# Tuning a minibinder against a DUF1667 protein

The target was a DUF1667 domain-containing protein from Eubacteriales.

Target sequence: MEKKELICVGCPLGCVVNVELEEGVIKNISGYSCKRGVTYAQKEITNPARIVTSTIKVEGGEKPLVSVKTKQNVPKNSIFQCMDDIRNVVARAPITAGDVLIENVAETGVEVVATKDVGIDVGTST

Its site included a patch formed by I7 and the V9–P12 loop, strand residues T53, S54, T55, L65 and S67, the loop residue K116, and a helical face bearing F80, M83, D84 and R87. The binder had 63 residues and three helices.

Starting binder: SPSEEELKELGRAVALSVAKEYGVEDPDMLAKLEKLGEEIAIAFDDPDEVSDAVYNNAYMEIR

Backbone model:
């Protein structure tokens, strides 16, 4: 009997979801407050591909971070490496939504793209 | 649509929820995680994206 504890990311409460496994088969899911918690736990356990959402540091920008996402789903077992790659990148302003900031994240062949604009910080140029 | 302050509050709450999951009680780390949650939150307009991004980054800080 394996037991896993997951935090649901489907709502701001961050409910803790407990999953019990036997030989890789889900036997029980508990601790959830809503259906999203059950769905999330099932996806995490079956190792589904999904979009990774995060931020990248911006130098010279109006904001210190830019929102990013993987352009396509990445396998669950690659998400940790995706996050590690993302956290080690620094982009330079200006950034435009759609800009490719990582071409091949975690060697998955998937791009990481900016999802918002970040303009140049003009307050420091003088 | 949520205000910037509402998104920051969400970011803080998600970061602290992750800390709670992993038994983090160090006040300095909790303050760091709250600040991280706030900083990430202002990069987004969508609460679901805030929750996702803050969770991912808080977990990376704790592991």

All structures and binding effects here came from computer prediction, and none was measured. Mutations always refer to the binder, and each mutant was built on the running best and compared with it.

## 1. E39D and S51N

The E39D/S51N mutant ranked about level with the start, which remained the running best. In helix 3, N51 rested against target V9, which serine had only grazed. Position 39 in helix 2 stayed at the fringe of target L65 with either acid. The closer contact brought no evident net benefit.

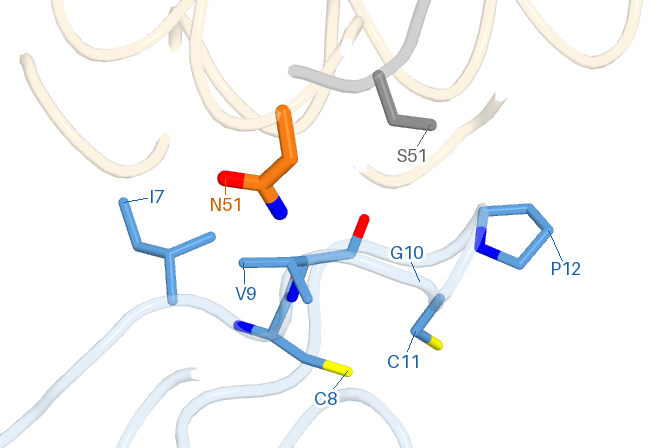
S51N beside target residues I7 through P12, with the old side chain gray, the new one orange and the target's residues blue. Throughout, dashed lines are the polar contacts of just the one model drawn; some don't hold up in repeat predictions, and the text doesn't count them.

## 2. I40Y and D52R

Combining I40Y with D52R had a strongly negative predicted effect. Binder I40 had lightly touched target T55 and L65, and binder D52 had brushed target T53. The mutant could not be placed reliably, so its contacts were unknown. Added bulk or the charge reversal may have disturbed the fit.

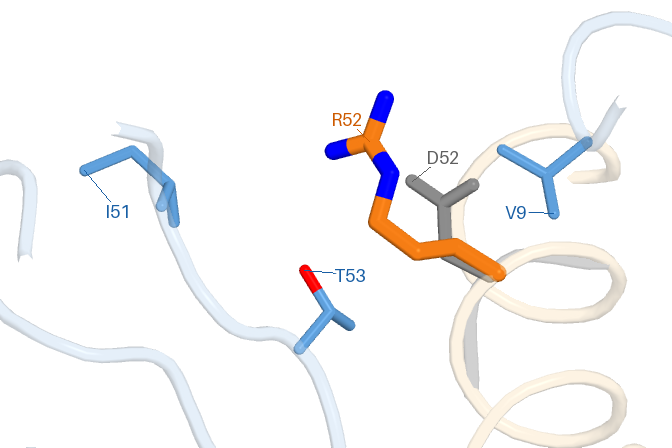
D52R laid onto the earlier design's pose, with target V9, I51 and T53.

## 3. D45Y, M60E and R63M

With D45Y, M60E and R63M, the design ranked far worse, and no dependable complex emerged. Binder D45 had formed a salt bridge with target K116, M60 had nestled among target F80, M83, D84 and R87, and R63 had leaned on target F80. Removing the loop's acid and putting a carboxylate beside hydrophobic residues and target D84 were both plausible costs.

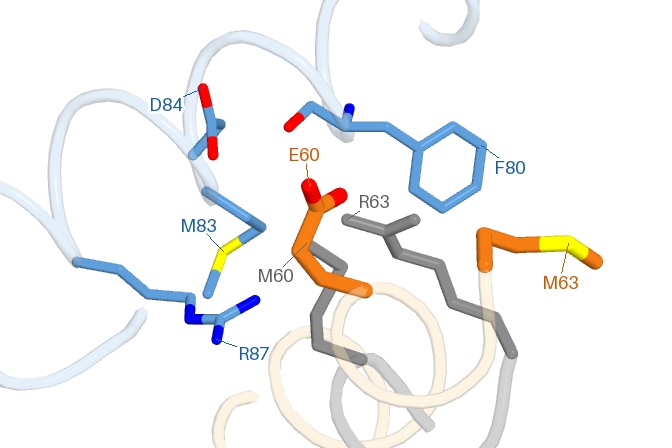
M60E and R63M with target F80, M83, D84 and R87.

## 4. L10M and I40L

L10M plus I40L was predicted to diminish binding. In helix 1, leucine at position 10 had rested on target P12, whereas methionine lay against target G10 and C11. Binder L40 met target T55 more fully than isoleucine had. Both swaps preserved hydrophobicity, so side-chain shape may have mattered at one or both sites.

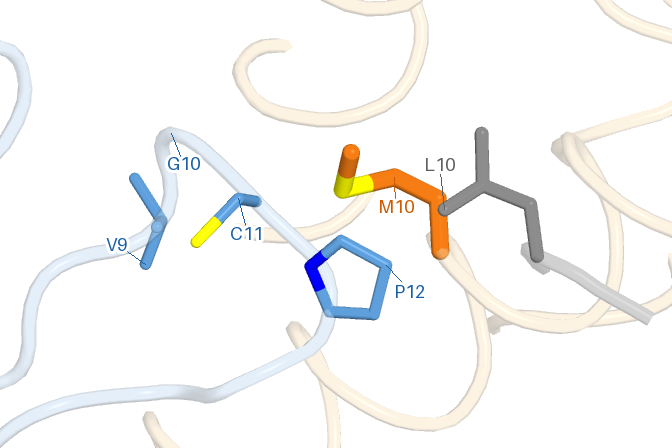
L10M beside target V9, G10, C11 and P12.

## 5. V18L, E39S and Y55F

V18L, E39S and Y55F left the ranking essentially unchanged and were not kept. Binder F55 covered target V9 as tyrosine had, suggesting that the hydroxyl was dispensable. Position 18 still had no consistent partner, and position 39 still only skimmed target L65.

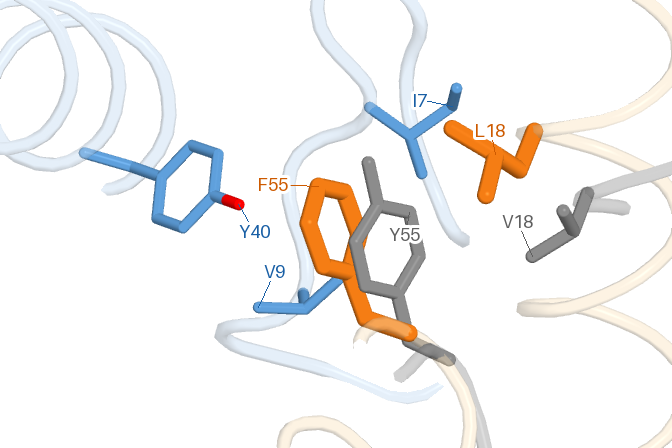
Y55F and V18L with target I7, V9 and Y40.

## 6. S17A, P27E and I42L

The S17A/P27E/I42L mutant ranked better and became the running best. Its contacts did not explain why. Binder S17 had grazed target I7 and G14, while A17 grazed only G14. Position 27 stayed off the interface, and position 42 remained marginal to target K63. Alanine and leucine favor helices, so a steadier binder fold was one possibility.

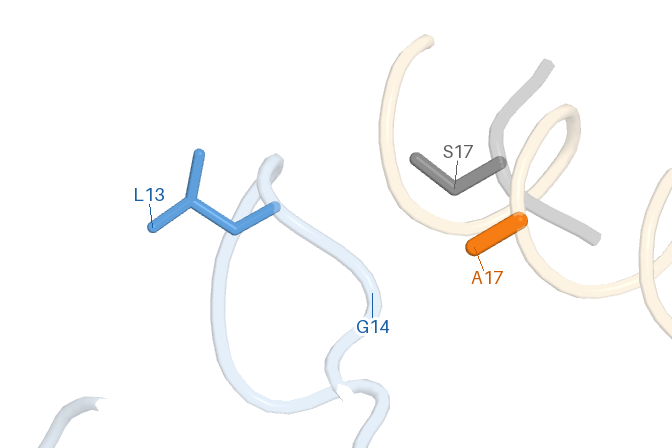
S17A near target L13 and G14.

## 7. V14F and S51W

Introducing V14F and S51W gave a design expected to be a weaker binder. Binder V14 had sat against target V9, but phenylalanine only brushed target G10, C11 and P12. Binder W51 now met target V9, and I40 settled onto target T55. Those gains apparently did not offset the cost of fitting larger rings around the target loop.

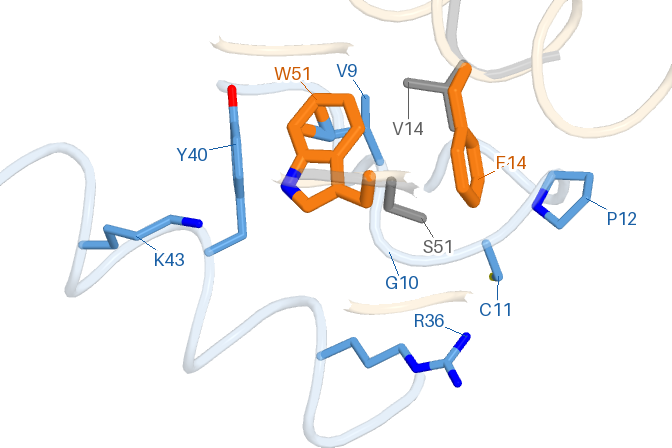
S51W and V14F with target V9 through P12, R36, Y40 and K43.

## 8. E39D and F44A

E39D with F44A was predicted to diminish binding sharply, leaving no trustworthy binding arrangement. From the loop after helix 2, binder F44 had lain across target T53, T55 and S67, a surface too broad for alanine to cover. E39D, at the edge of target L65, had been tolerated in mutant 1, making the missing ring the likelier cause.

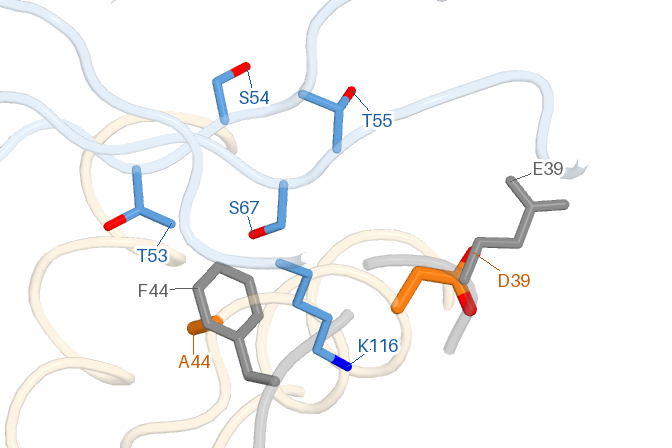
F44A and E39D with target T53, S54, T55, S67 and K116.

## 9. P47A and A53P

The predicted effect of P47A and A53P was strongly negative. Binder A53 had fitted against target T53 and S54, whereas proline kept only T53. The binder shifted, losing the bridge from D45 to target K116 and the contact between M60 and target F80. Position 47 had no regular partner either way, so distortion of helix 3 by the new proline was a reasonable suspicion.

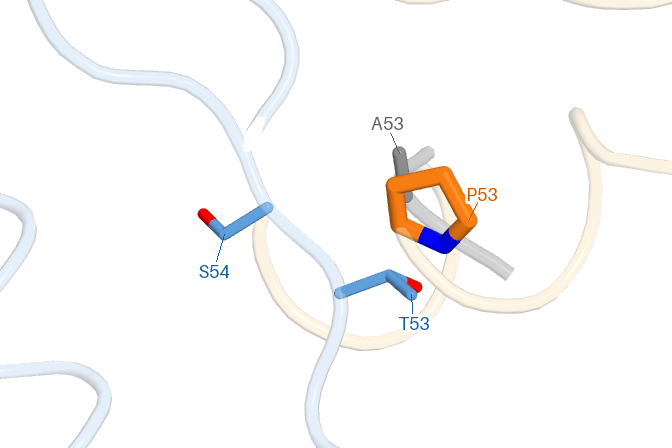
A53P against target T53 and S54.

## 10. E21K and D26S

Together, E21K and D26S were predicted to boost binding, and both were carried forward. Binder E21 had rested on target I7, while lysine formed a hydrogen bond with target Y40 and a salt bridge with target E44. Better charge complementarity probably helped, although D26S, in a loop without lasting target contacts, could also have contributed.

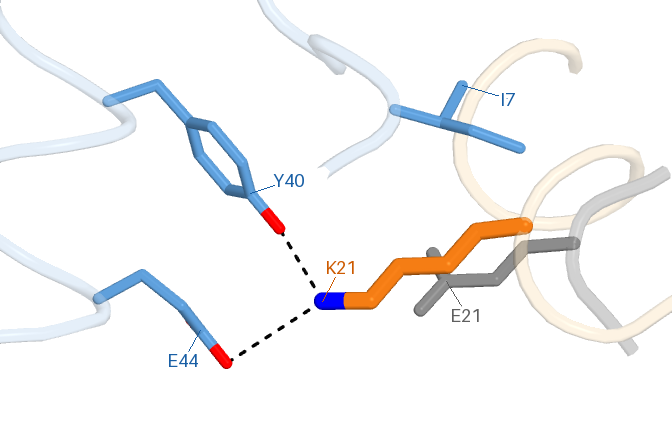
E21K with target I7, Y40 and E44.

## 11. R12K, F44L and E61I

A mutant carrying R12K, F44L and E61I ranked far worse and could not be positioned with confidence. Binder R12 had lacked a stable partner, but F44 had covered target T53, T55 and S67, and E61 had paired with target R87. Leucine may have been a poor substitute for a flat ring, and isoleucine could not supply a salt bridge.

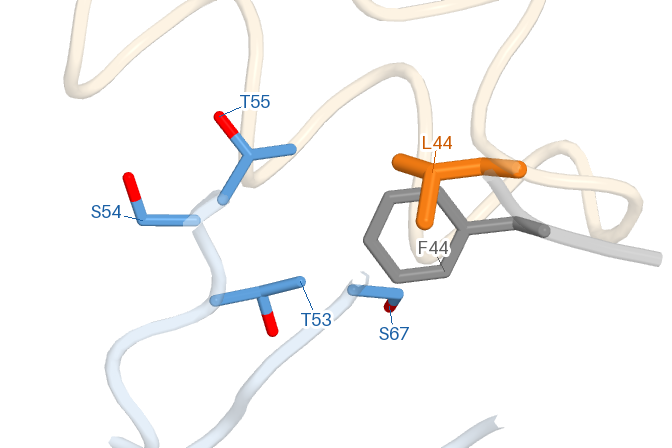
F44L over target T53, S54, T55 and S67.

## 12. A43T and D52N

A43T and D52N produced what was expected to be a much weaker binder. Binder A43 had contacted target L65 and S67, while threonine contacted T55 and L65. Binder D52 had only skimmed target K43 and T53, but asparagine pressed against T53 and hydrogen-bonded to the target I51 backbone. These contacts did not account for so large a drop, though branched threonine might have fitted poorly at the end of helix 2.

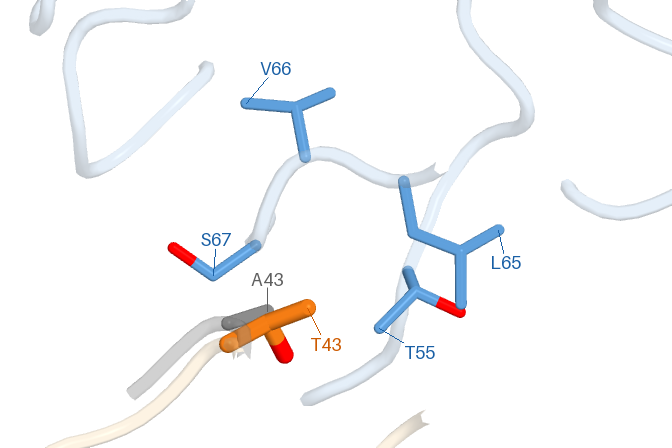
A43T beside target T55, L65, V66 and S67.

## 13. L10Y and E61Q

The pair L10Y/E61Q had a negative predicted effect. Binder Y10 hydrogen-bonded to target R36 and the G10 backbone, where leucine had made only glancing contact, and binder Y59 gained contact with target F80. However, Q61 lost the salt bridge to target R87, binder M60 also left R87, and binder A43 left target S67. The losses may have outweighed the new bonds.

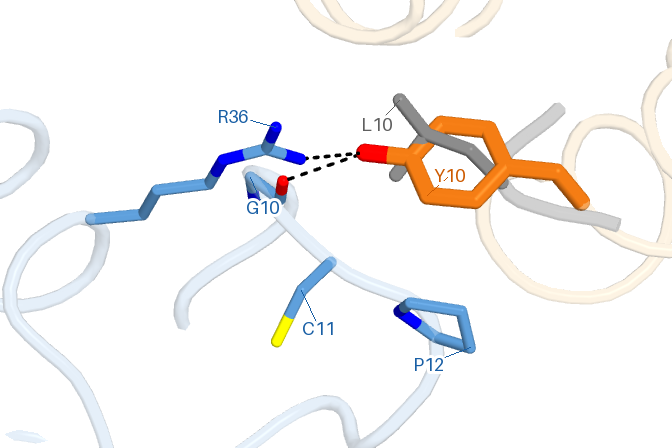
L10Y with target G10, C11, P12 and R36.

## 14. E61D and I62V

With E61D and I62V, the design ranked better and took over as the running best. Binder D61 preserved the salt bridge to target R87, and binder N57 gained a hydrogen bond to the same arginine. The shorter acid may have held it within reach of N57. Position 62 made no persistent contact, but its contribution was not tested separately.

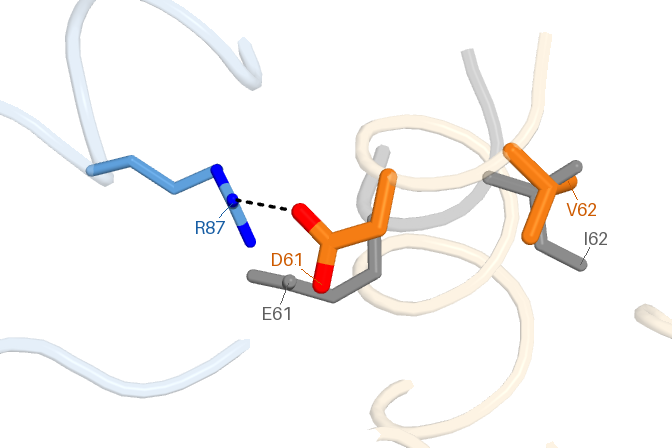
E61D and I62V near target R87.

## 15. D45H and D61G

D45H and D61G were predicted to diminish binding greatly. Binder H45 scarcely reached target K116, which aspartate had bridged. Glycine at position 61 gave up the bridge to target R87, and the bond from binder N57 to that arginine vanished too. This suggested that at least one charge pair mattered, though glycine could also have loosened helix 3.

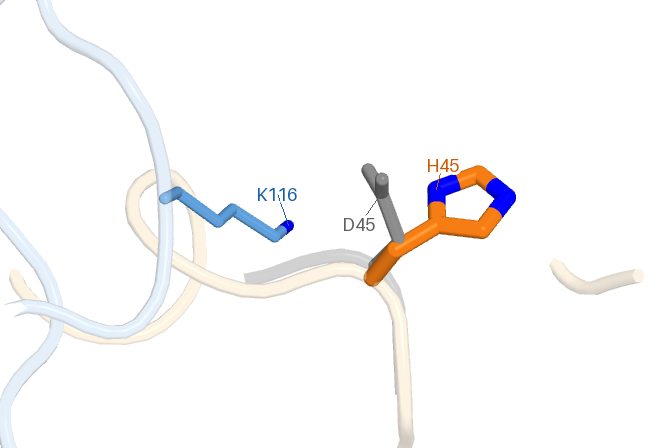
D45H beside target K116.

## 16. Y55E and M60H

The Y55E/M60H mutant ranked worse, although its contacts showed no obvious loss. Binder E55 still met target V9, and H60 retained target F80, M83, D84 and R87 while adding a hydrogen bond to R87. More polar side chains may simply have been poorer partners for the hydrophobic parts of these patches.

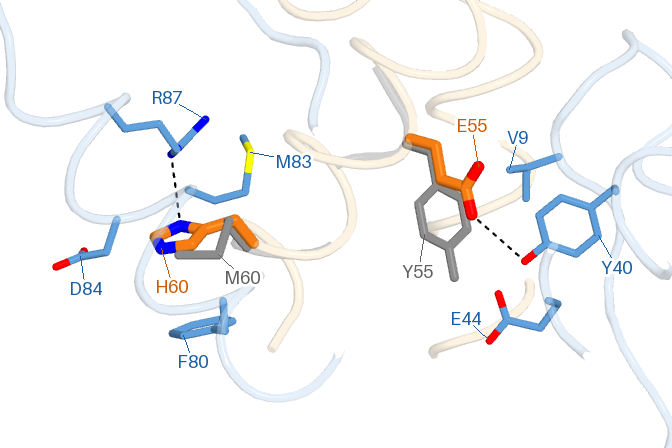
M60H and Y55E with target V9, Y40, E44, F80, M83, D84 and R87.

## 17. G37A, E39L and V50L

The predicted effect of G37A, E39L and V50L was roughly neutral, so the running best stood. Binder L39 turned a marginal contact with target L65 into a full one, and A43 joined it there, but binder N57 lost its bond to target R87. Positions 37 and 50 remained without steady partners. The gains and the loss may have cancelled.

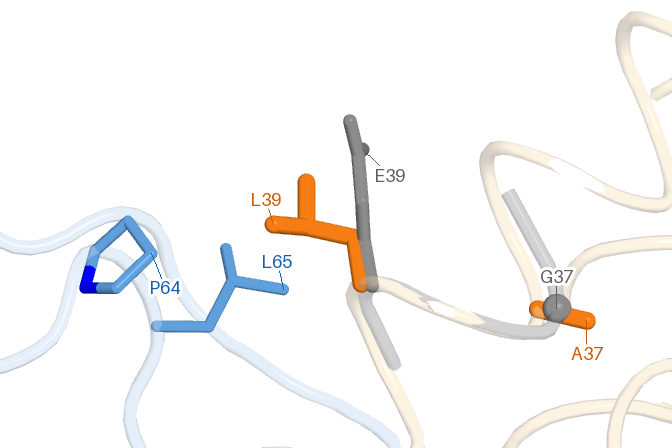
E39L and G37A near target P64 and L65.

## 18. D52N and M60S

D52N combined with M60S ranked worse. Position 52 still only brushed target T53, while binder S60 kept target R87 but lost F80, M83 and D84. Serine was probably too small and polar to replace methionine there, though a cost from D52N could not be excluded.

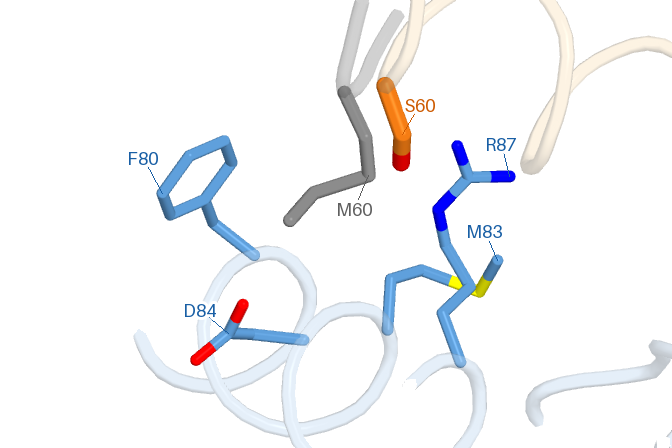
M60S with target F80, M83, D84 and R87.

## The best design and what the predictions favored

Mutant 14 was the overall best and ranked far better than the start. It carried S17A, E21K, D26S, P27E, I42L, E61D and I62V.

Final binder: SPSEEELKELGRAVALAVAKKYGVESEDMLAKLEKLGEEIALAFDDPDEVSDAVYNNAYMDVR

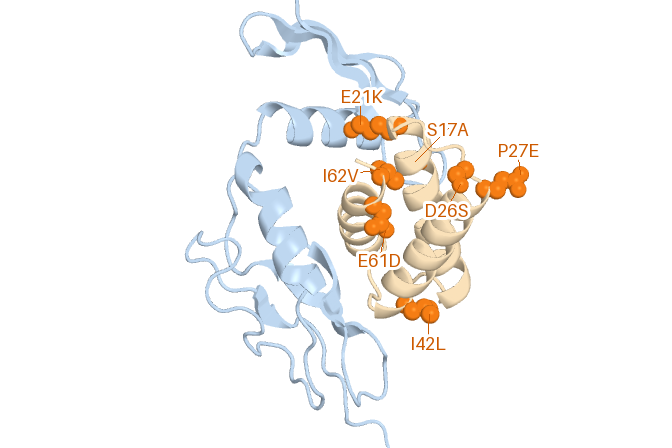
The final complex, with the target pale blue, the binder pale orange and side chains that differ from the start as orange spheres.

In this confidently modelled complex, binder L10 and A13 met target P12, and Y55 covered target V9. Binder K21 lay against target I7, so its earlier polar contacts with target Y40 and E44 were less certain. Binder N56, never mutated, hydrogen-bonded to the target T53 backbone and rested on M83.

The predictions favored an aromatic ring at binder position 44 over the target strands, small residues at 43 and 53, and a long hydrophobic side chain at 60 against target F80 and M83. They also favored acids at 45 and 61 opposite target K116 and R87, with binder N57 linking target S54 and R87. Leucine at 10, lysine at 21 and either tyrosine or phenylalanine at 55 suited the patch around target V9.

They disfavored proline within helix 3 at 53, bulky rings at 14 and 51 together, polar replacements for M60, and removal of the salt-bridging acids. Every mutant combined changes, so these single-position preferences remained inferences. Extra hydrogen bonds or closer packing did not by themselves guarantee stronger predicted binding.